Scientist: The surface of ApaG that this antibody Fv covers is a stretch of strands, with adjoining loops and a bit of helix. Here are the sequences.

Target: MSNRERPVKPYDLTVSVTPRYVPEQSDPSQQQYVFAYTVRITNTGSHPAQVISRHWIITDGEERVQEVRGLGVVGQQPLLAPGETFEYTSGCPLPTPIGTMRGTYHCVGENGIPFEVPIAEFLLAMPRTLH

Starting Fv: VH: EVQLVQSGAEVKKPGESLKISCKGSGYTFTDYYIGWVRQMPGKGLEWMGIIDPEDSGTRYSPSFQGQVTISADKSISTAYLQWSSLKASDTAMYYCARVENPPVLGLYFDYWGQGTLVTVSS VL: QSVLTQPPSVSGAPGQRVTISCTGSSSNKLLYLFVHWYQQLPGTAPKLLIYGNDKRPSGVPDRFSGSKSGTSASLAITGLQSEDEADYYCQSNNHDDWIAVFGGGTKLTVL

This is the structural model for those sequences.
């Protein structure tokens, strides 16, 4: 018997997020720390799936929390074929130089069955090292 | 110079159709979204929706979904707002505005048209 | 809830400082959002005044400034002049969303 190979899931999306500090849009003297985050959603399943809605949990350096829910992403509900990637960038102003984001996408497969895709927590942080 | 020039004022009766226009100049029209904003007499600003002129992708405010149609013809740098059947409650000033295409800062309206007054009365 | 709350009116004498507030719902909708500000002079179209909470476009005098503190945003006008008499609107949108929401507007009267 072989236990090395797992079957590809029929409906599976994976999420990669690249955050960055945006100094030209920030003003630390006003406690305005602007971050951009680029999200890449890849269909790693074997069948088409669609992103329907999002849920974000945003936490700043003072432990204040904001939850965000809404339909789609950047005005779209992308339908992803196997191997296809959807990418977008959005911004987040924090009153602190550090915070986090995490969340969930609500998706449906082409069969109409819903599933959730976690967005692993990522750090929003102003760089402390220059040069 | 960025300009958005809107079509002239309209006087209509309830039940009539209407299509008003917004022509952009002084920039590459397909690089920016166009938003539509309603201002009822003596009232504030209400966002109606936006369009990407490149592919005609539209997004509507929930309050206006199914009530109006937003469209564009990129070959003549023009966006449109259209009603199939006007109501007296549609009497308002309608603005188009240019929307900075997907910035970190979200949606905001950097240049505005002069407005089109629509009056709907019996 | 997506309604932004502004005072209906504010007033000040020439040369004074005034502020106009913009607050979200009790759910802290402005805490991690960008707020933009527009000036509408009587009988004219709105004009962008402040974007991204605190940024001033070219051609807007530096006596106009924007800020955010806690759950509210503020527009400040120093050296108040008679031509500043206008309606002022704040506007925001949610994260990853292209649904814009305006405040109810504030009428500024210069005494």
């Amino acid at each position: 018997m072989s236990n090395r190979e797992r079957p590809v899931k029929p409906y599976d999306l994976t999420v990669s997020v690249t955050p960055r500090y945006v100094p030209e849009q920030s003003d630390p003297s006003q406690q305005q720390y602007v971050f951009a985050y680029t999200v890449r959603i890849t269909n790693t399943g074997s069948h088409p799936a669609q992103v329907i809605s999002r849920h974000w949990i945003i936490t700043d350096g003072e432990e204040r929390v904001q939850e965000v829910r809404g339909l789609g992403v950047v005005g779209q509900q992308p339908l992803l074929a196997p191997g296809e990637t959807f990418e977008y960038t959005s911004g987040c102003p924090l009153p602190t130089p550090i915070g986090t984001m995490r969340g969930t996408y609500h998706c449906v497969g082409e069969n109409g069955i819903p599933f959730e895709v976690p967005i692993a927590e990522f750090l929003l942080a102003m760089p402390r090292t220059l040069h | 110079e960025v300009q958005l020039v809107q079509s002239g004022a309209e006087v209509k009766k309830p039940g009539e159709s209407l299509k008003i226009s917004c022509k952009g100049s002084g920039y590459t029209f397909t690089d920016y979204y166009i938003g539509w904003v309603r201002q009822m007499p003596g009232k504030g600003l209400e966002w109606m929706g936006i369009i990407d002129p490149e592919d005609s992708g539209t997004r509507y405010s929930p309050s206006f979904q199914g009530q109006v149609t937003i469209s564009a013809d990129k070959s003549i740098s023009t966006a449109y707002l259209q009603w199939s059947s006007l109501k007296a409650s549609d009497t308002a000033m309608y603005y188009c505005a240019r929307v900075e295409n997907p910035p970190v800062l979200g949606l905001y309206f950097d240049y505005w048209g002069q407005g089109t007054l629509v009056t709907v009365s019996s | 809830q997506s309604v932004l709350t502004q005072p209906p009116s504010v007033s000040g004498a020439p040369g004074q400082r005034v502020t106009i507030s913009c607050t979200g719902s009790s759910s802290n909708k402005l805490l991690y959002l960008f707020v933009h500000w527009y000036q509408q002079l009587p009988g004219t179209a709105p004009k962008l005044l402040i974007y991204g909470n605190d940024k001033r476009p070219s051609g807007v005098p530096d006596r106009f400034s924007g800020s955010k503190s806690g759950t509210s945003a503020s527009l400040a006008i120093t050296g108040l002049q008679s031509e500043d008499e206008a309606d002022y609107y704040c506007q925001s949108n949610n994260h990853d969303d292209w649904i814009a929401v305006f405040g109810g507007g504030t009428k500024l009267t210069v005494l």

Colleague: Binder residues are labelled HC or LC, for heavy or light chain, and numbered sequentially along each; unlabelled residues are ApaG's. The structures and binding effects are all computed, so take them as plausible estimates rather than measurements. Each step edits the incumbent, the best design so far.

Scientist: True or false: LC D97E and the starting design bind about equally.

Colleague: False; predicted binding is far worse. In CDR-L3, LC D97 forms a salt bridge with R54. Glutamate keeps the charge but reaches further, and the variant has no reliable placement, suggesting that charge alone is not enough.

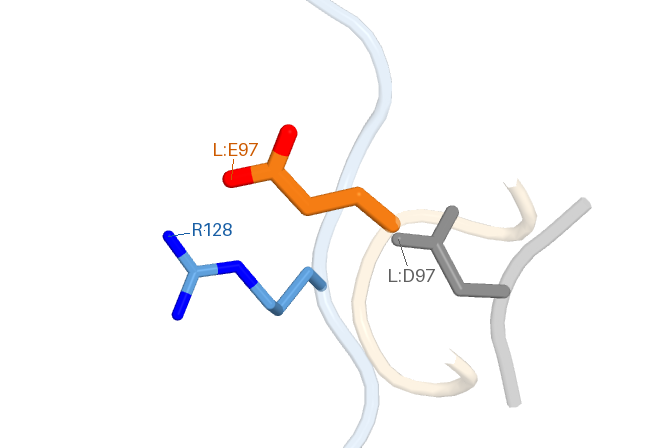
LC D97E, with the old binder overlaid on the new pose, the old side chain gray, the new one orange and target R128 blue. Dashes in these pictures mark polar contacts in a single prediction; a bond that most other predictions lack is treated as absent in the text.

Scientist: What happens to binding with LC D96Y?

Colleague: It is predicted to deteriorate. This CDR-L3 aspartate hydrogen-bonds to Y37, W56, Y88 and S90. Tyrosine probably cannot fit that polar niche: the binder sits differently, with the new ring against I98 and a hydrogen bond to the G61 backbone.

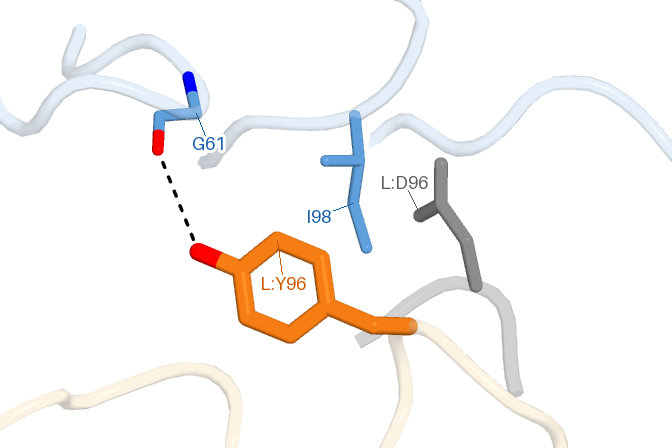
LC D96Y with target G61 and I98, the old binder overlaid on the new pose.

Scientist: Summarise the consequence of LC D54F.

Colleague: Greatly enhanced predicted binding, making this the incumbent. The CDR-L2 aspartate lies near the similarly negative D27, whereas phenylalanine rests against Q30 and Q32. Relieved repulsion and added contact plausibly both help. HC V104 also gains contact with A36 and a backbone hydrogen bond with G91.

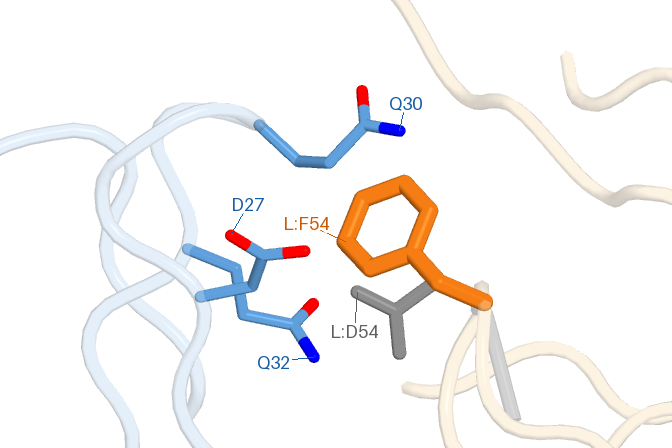
LC D54F with target D27, Q30 and Q32.

Scientist: LC F34L binds about as well as the incumbent. True or false?

Colleague: False; modelled binding is worse. The CDR-L1 phenylalanine spans target V34, G91, C92 and P93, while leucine reaches only P93. This patch seems to need the broader ring.

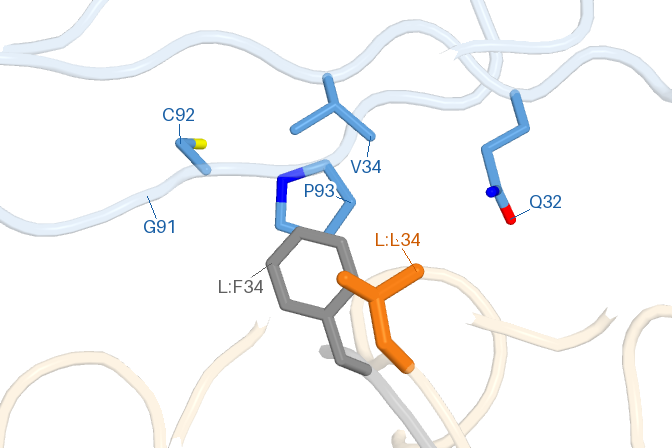
LC F34L with target Q32, V34, G91, C92 and P93.

Scientist: What happens when the binder carries HC P102H?

Colleague: Predicted binding deteriorates sharply. The CDR-H3 proline lies against T89; histidine instead hydrogen-bonds to Q25, and HC V104 loses its backbone bond with G91. Proline's rigidity may hold the loop in a useful shape.

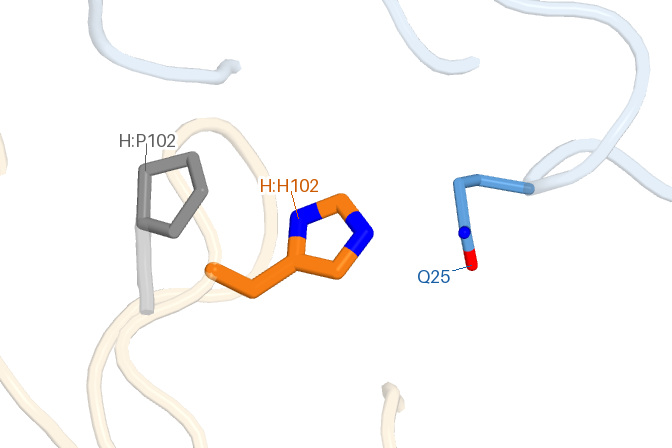
HC P102H with target Q25, the old binder overlaid on the new pose.

Scientist: How would you sum up LC H95L?

Colleague: Reduced binding is expected. In CDR-L3, leucine keeps histidine's contacts with R54, V68 and C92 but trades I58 for Y37 and W56. Meanwhile LC Y32 loses its hydrogen bond to D60, so the cost may fall on neighbouring contacts.

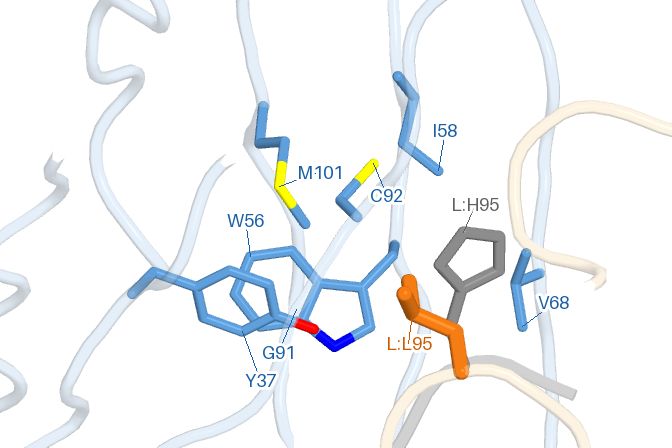
LC H95L with target residues including Y37, W56, I58, V68 and C92.

Scientist: Is it true that LC Y51Q and the incumbent bind about equally?

Colleague: True, as modelled, so the incumbent stays. Tyrosine and glutamine both merely graze Q25 from this framework position, presumably leaving little to gain or lose.

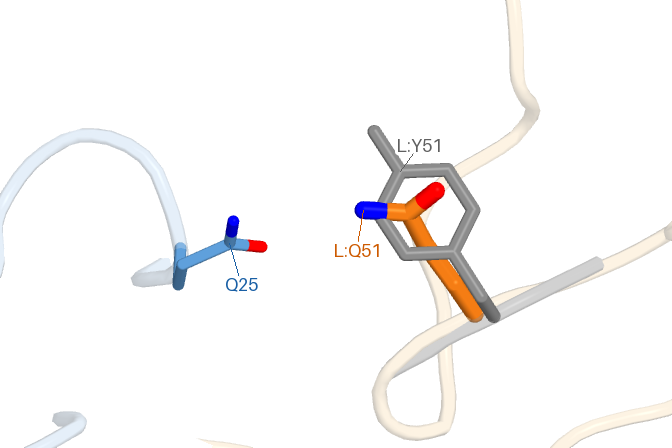
LC Y51Q with target Q25.

Scientist: What does LC N94P do to binding?

Colleague: It is predicted to weaken it. The CDR-L3 asparagine only brushes V68 and R69, and proline makes no lasting contact. Proline restricts the backbone and removes its amide hydrogen, which might disturb nearby loops; LC Y32 loses its bond to D60.

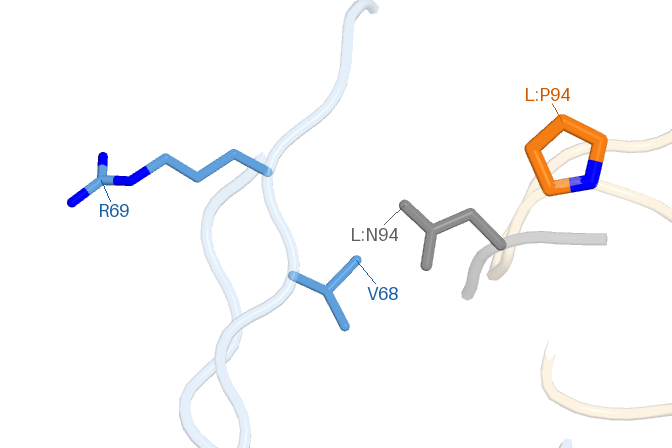
LC N94P with target V68 and R69.

Scientist: Summarise the effect of LC K29N/W98V.

Colleague: Essentially unaltered predicted binding, so the pair is not kept. In CDR-L1, lysine skims Q66, while asparagine settles against it with a backbone hydrogen bond. In CDR-L3, valine touches V74 as tryptophan does. Losses elsewhere, including LC F34's contact with C92, may offset any gain.

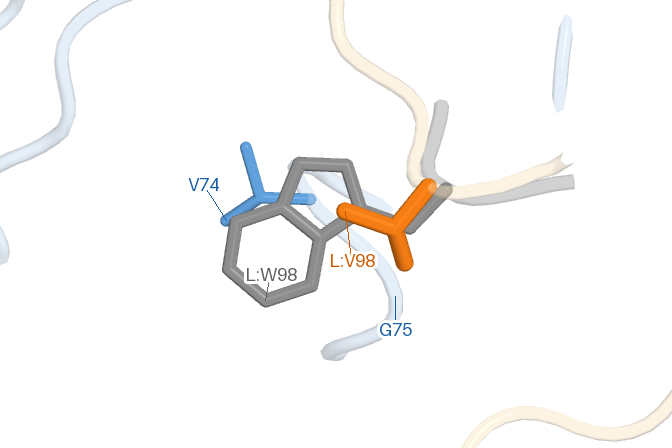
LC W98V with target V74 and G75.

Scientist: Claim: LC W98R roughly matches the incumbent. True or false?

Colleague: True in the prediction, and the incumbent stands. Arginine preserves the V74 contact, probably through its long hydrocarbon stem, and hydrogen-bonds to the T89 backbone. HC P102 loses contact with T89, however, so this looks like an even trade.

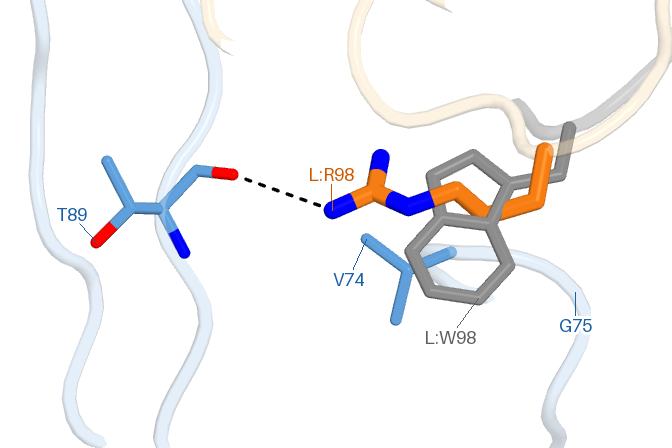
LC W98R with target V74, G75 and T89.

Scientist: What happens with LC N28Y/W98V?

Colleague: Computed binding improves slightly, and both edits are carried forward. Neither asparagine nor tyrosine at LC 28, in CDR-L1, touches the target consistently, and valine retains V74. Elsewhere, HC L105 gains contact with target V34, and LC N94 with V68. The contacts do not reveal which edit helps.

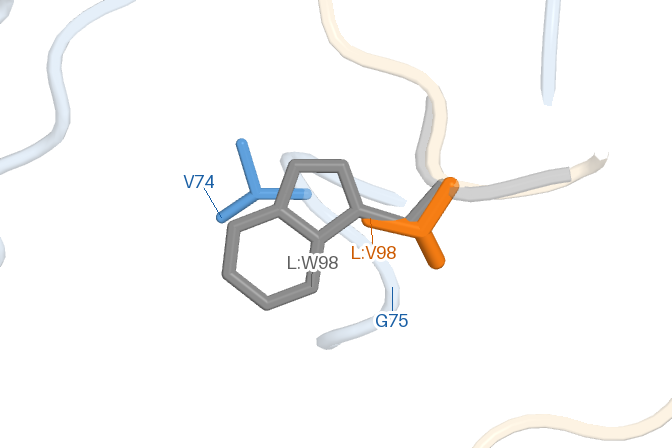
LC W98V with target V74 and G75.

Scientist: Sum up adding LC K29N to that incumbent.

Colleague: Slightly enhanced predicted binding, so it is kept. Lysine bonds to Q66 through its backbone; asparagine both hydrogen-bonds to Q66 and nestles against it, and the LC S26 backbone bonds there too. Amides can donate and accept hydrogen bonds, which may suit this pairing, though the level result for LC K29N/W98V suggests context matters.

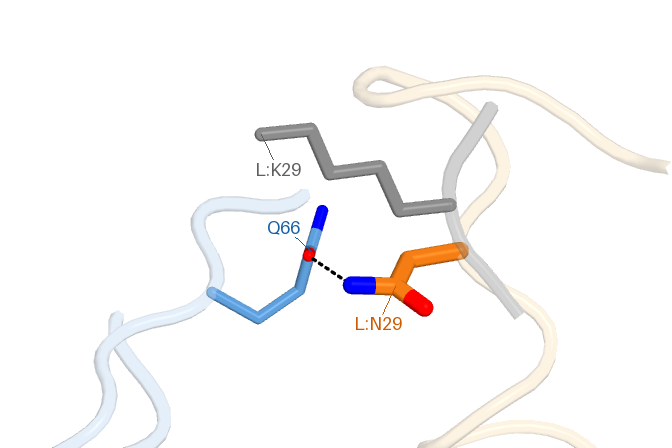
LC K29N with target Q66.

Scientist: True or false: LC K55N leaves binding about the same.

Colleague: True by prediction, and it is not adopted. This CDR-L2 lysine has only glancing contact with helical E24 and Q25. Asparagine hydrogen-bonds to Q25, but LC N29 lets go of Q66, perhaps cancelling the benefit.

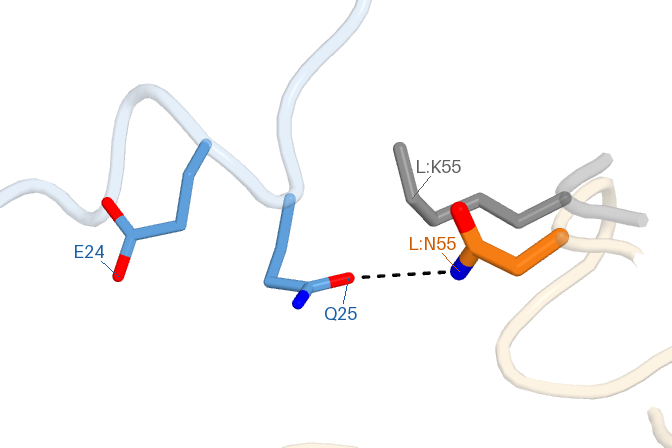
LC K55N with target E24 and Q25.

Scientist: How does binding respond to LC L31Q/V98N?

Colleague: It is expected to deteriorate. Glutamine keeps the CDR-L1 leucine's contact with P95, while asparagine stays on V74, bonds to its backbone and reaches G75. LC G52 loses its bond to Q32. Putting polar groups against nonpolar residues may be costly, but neither edit can be singled out.

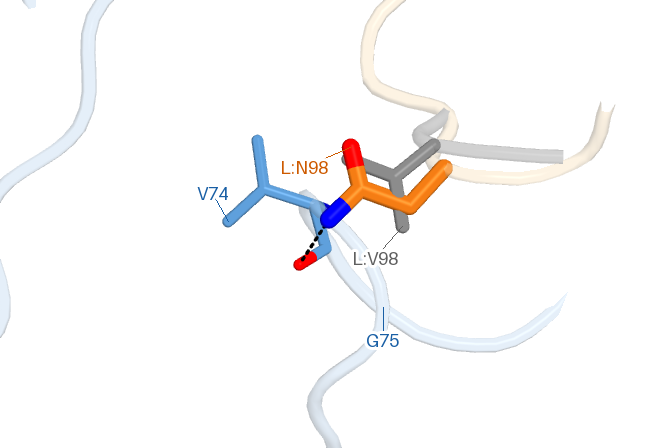
LC V98N with target V74 and G75.

Scientist: Give me the consequence of LC S26L.

Colleague: Modelled binding is about unchanged, so serine stays. Its backbone bond from CDR-L1 to Q66 disappears, and leucine finds no stable partner. That bond appears dispensable.

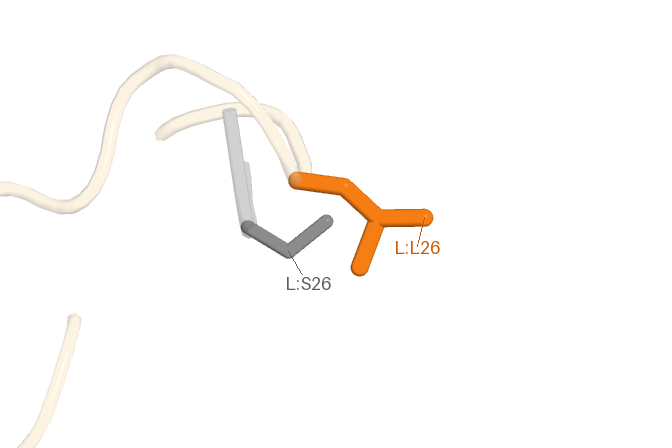
LC S26L, with no target residue near enough to draw.

Scientist: LC Y32D and the incumbent bind about equally. True or false?

Colleague: False; the variant is predicted to bind far worse. The CDR-L1 tyrosine hydrogen-bonds to D60 and lies against it, Q66, L94 and P95. Aspartate touches only I58 and Q66. Losing the ring and introducing negative charge near D60 probably both hurt.

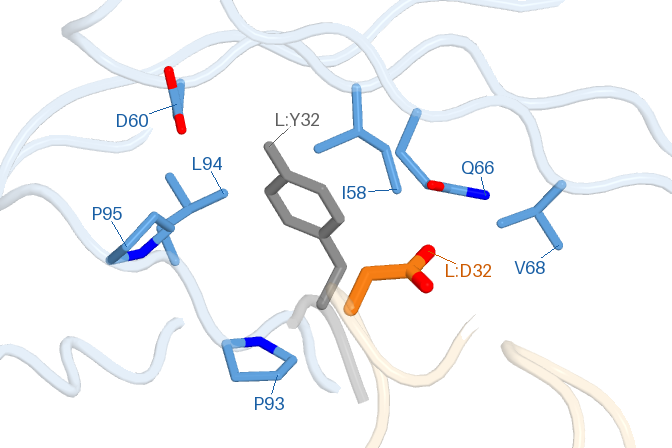
LC Y32D with target residues including I58, D60, Q66, L94 and P95.

Scientist: What happens to binding with LC H95F?

Colleague: It deteriorates in the prediction. Phenylalanine preserves the contacts with R54, I58, V68 and C92, yet neighbouring LC D96 loses its hydrogen bonds to S90. Since leucine also falls short, histidine's particular shape or polarity may support the surrounding network.

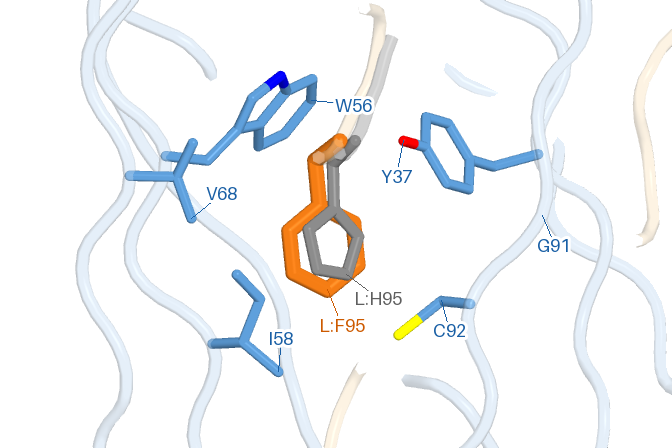
LC H95F with target residues including I58, V68 and C92.

Scientist: Summarise the effect of HC L105T.

Colleague: Roughly unaltered predicted binding, and the incumbent remains. The CDR-H3 leucine leans on target Q25 and V34, while the smaller threonine just grazes Q25. New contacts between HC R59 and L71 may compensate.

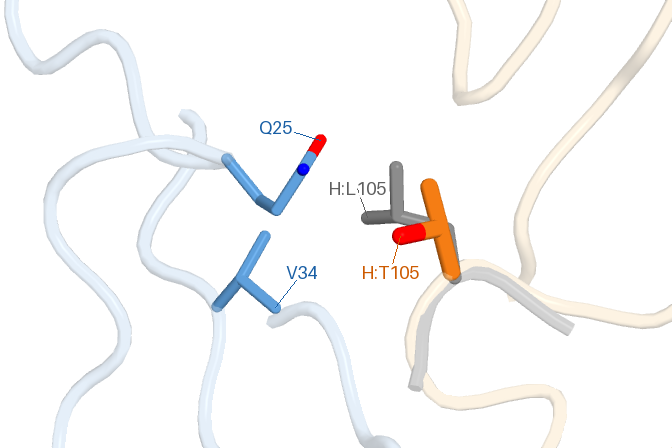
HC L105T with target Q25 and V34.

Scientist: Which design comes out best overall?

Colleague: The one carrying LC N28Y/K29N/D54F/W98V. It is predicted to bind far better than the start, with a confidently modelled interface.

Final Fv: VH: EVQLVQSGAEVKKPGESLKISCKGSGYTFTDYYIGWVRQMPGKGLEWMGIIDPEDSGTRYSPSFQGQVTISADKSISTAYLQWSSLKASDTAMYYCARVENPPVLGLYFDYWGQGTLVTVSS VL: QSVLTQPPSVSGAPGQRVTISCTGSSSYNLLYLFVHWYQQLPGTAPKLLIYGNFKRPSGVPDRFSGSKSGTSASLAITGLQSEDEADYYCQSNNHDDVIAVFGGGTKLTVL

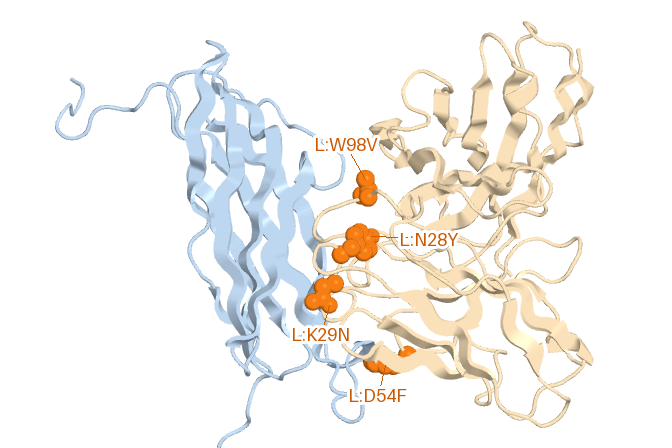
The whole final complex, with ApaG pale blue, the binder pale orange and side chains that differ from the start as orange spheres.

Scientist: So what does this target want from a binder?

Colleague: The predictions favor an interface carried mainly by the light chain. In CDR-L3, that means short acidic side chains: LC D96 among Y37, W56, Y88 and S90, and LC D97 against R54, with histidine beside them at LC 95. They favor aromatic rings at LC 32, bridging D60 and the L94 and P95 patch, at LC 34 over G91 to P93, and at LC 54 against Q30 and Q32. Proline is preferred to histidine at HC 102, and asparagine at LC 29 offers a small, context-dependent gain.

The predictions tolerate the substitutions tried at LC 26, LC 51, LC 55 and HC 105, and accept tryptophan, valine or arginine at LC 98. They argue against acidic side chains near D27 or D60, enlarging either CDR-L3 aspartate, proline at LC 94, leucine or phenylalanine at LC 95, and making LC 31 and LC 98 polar together.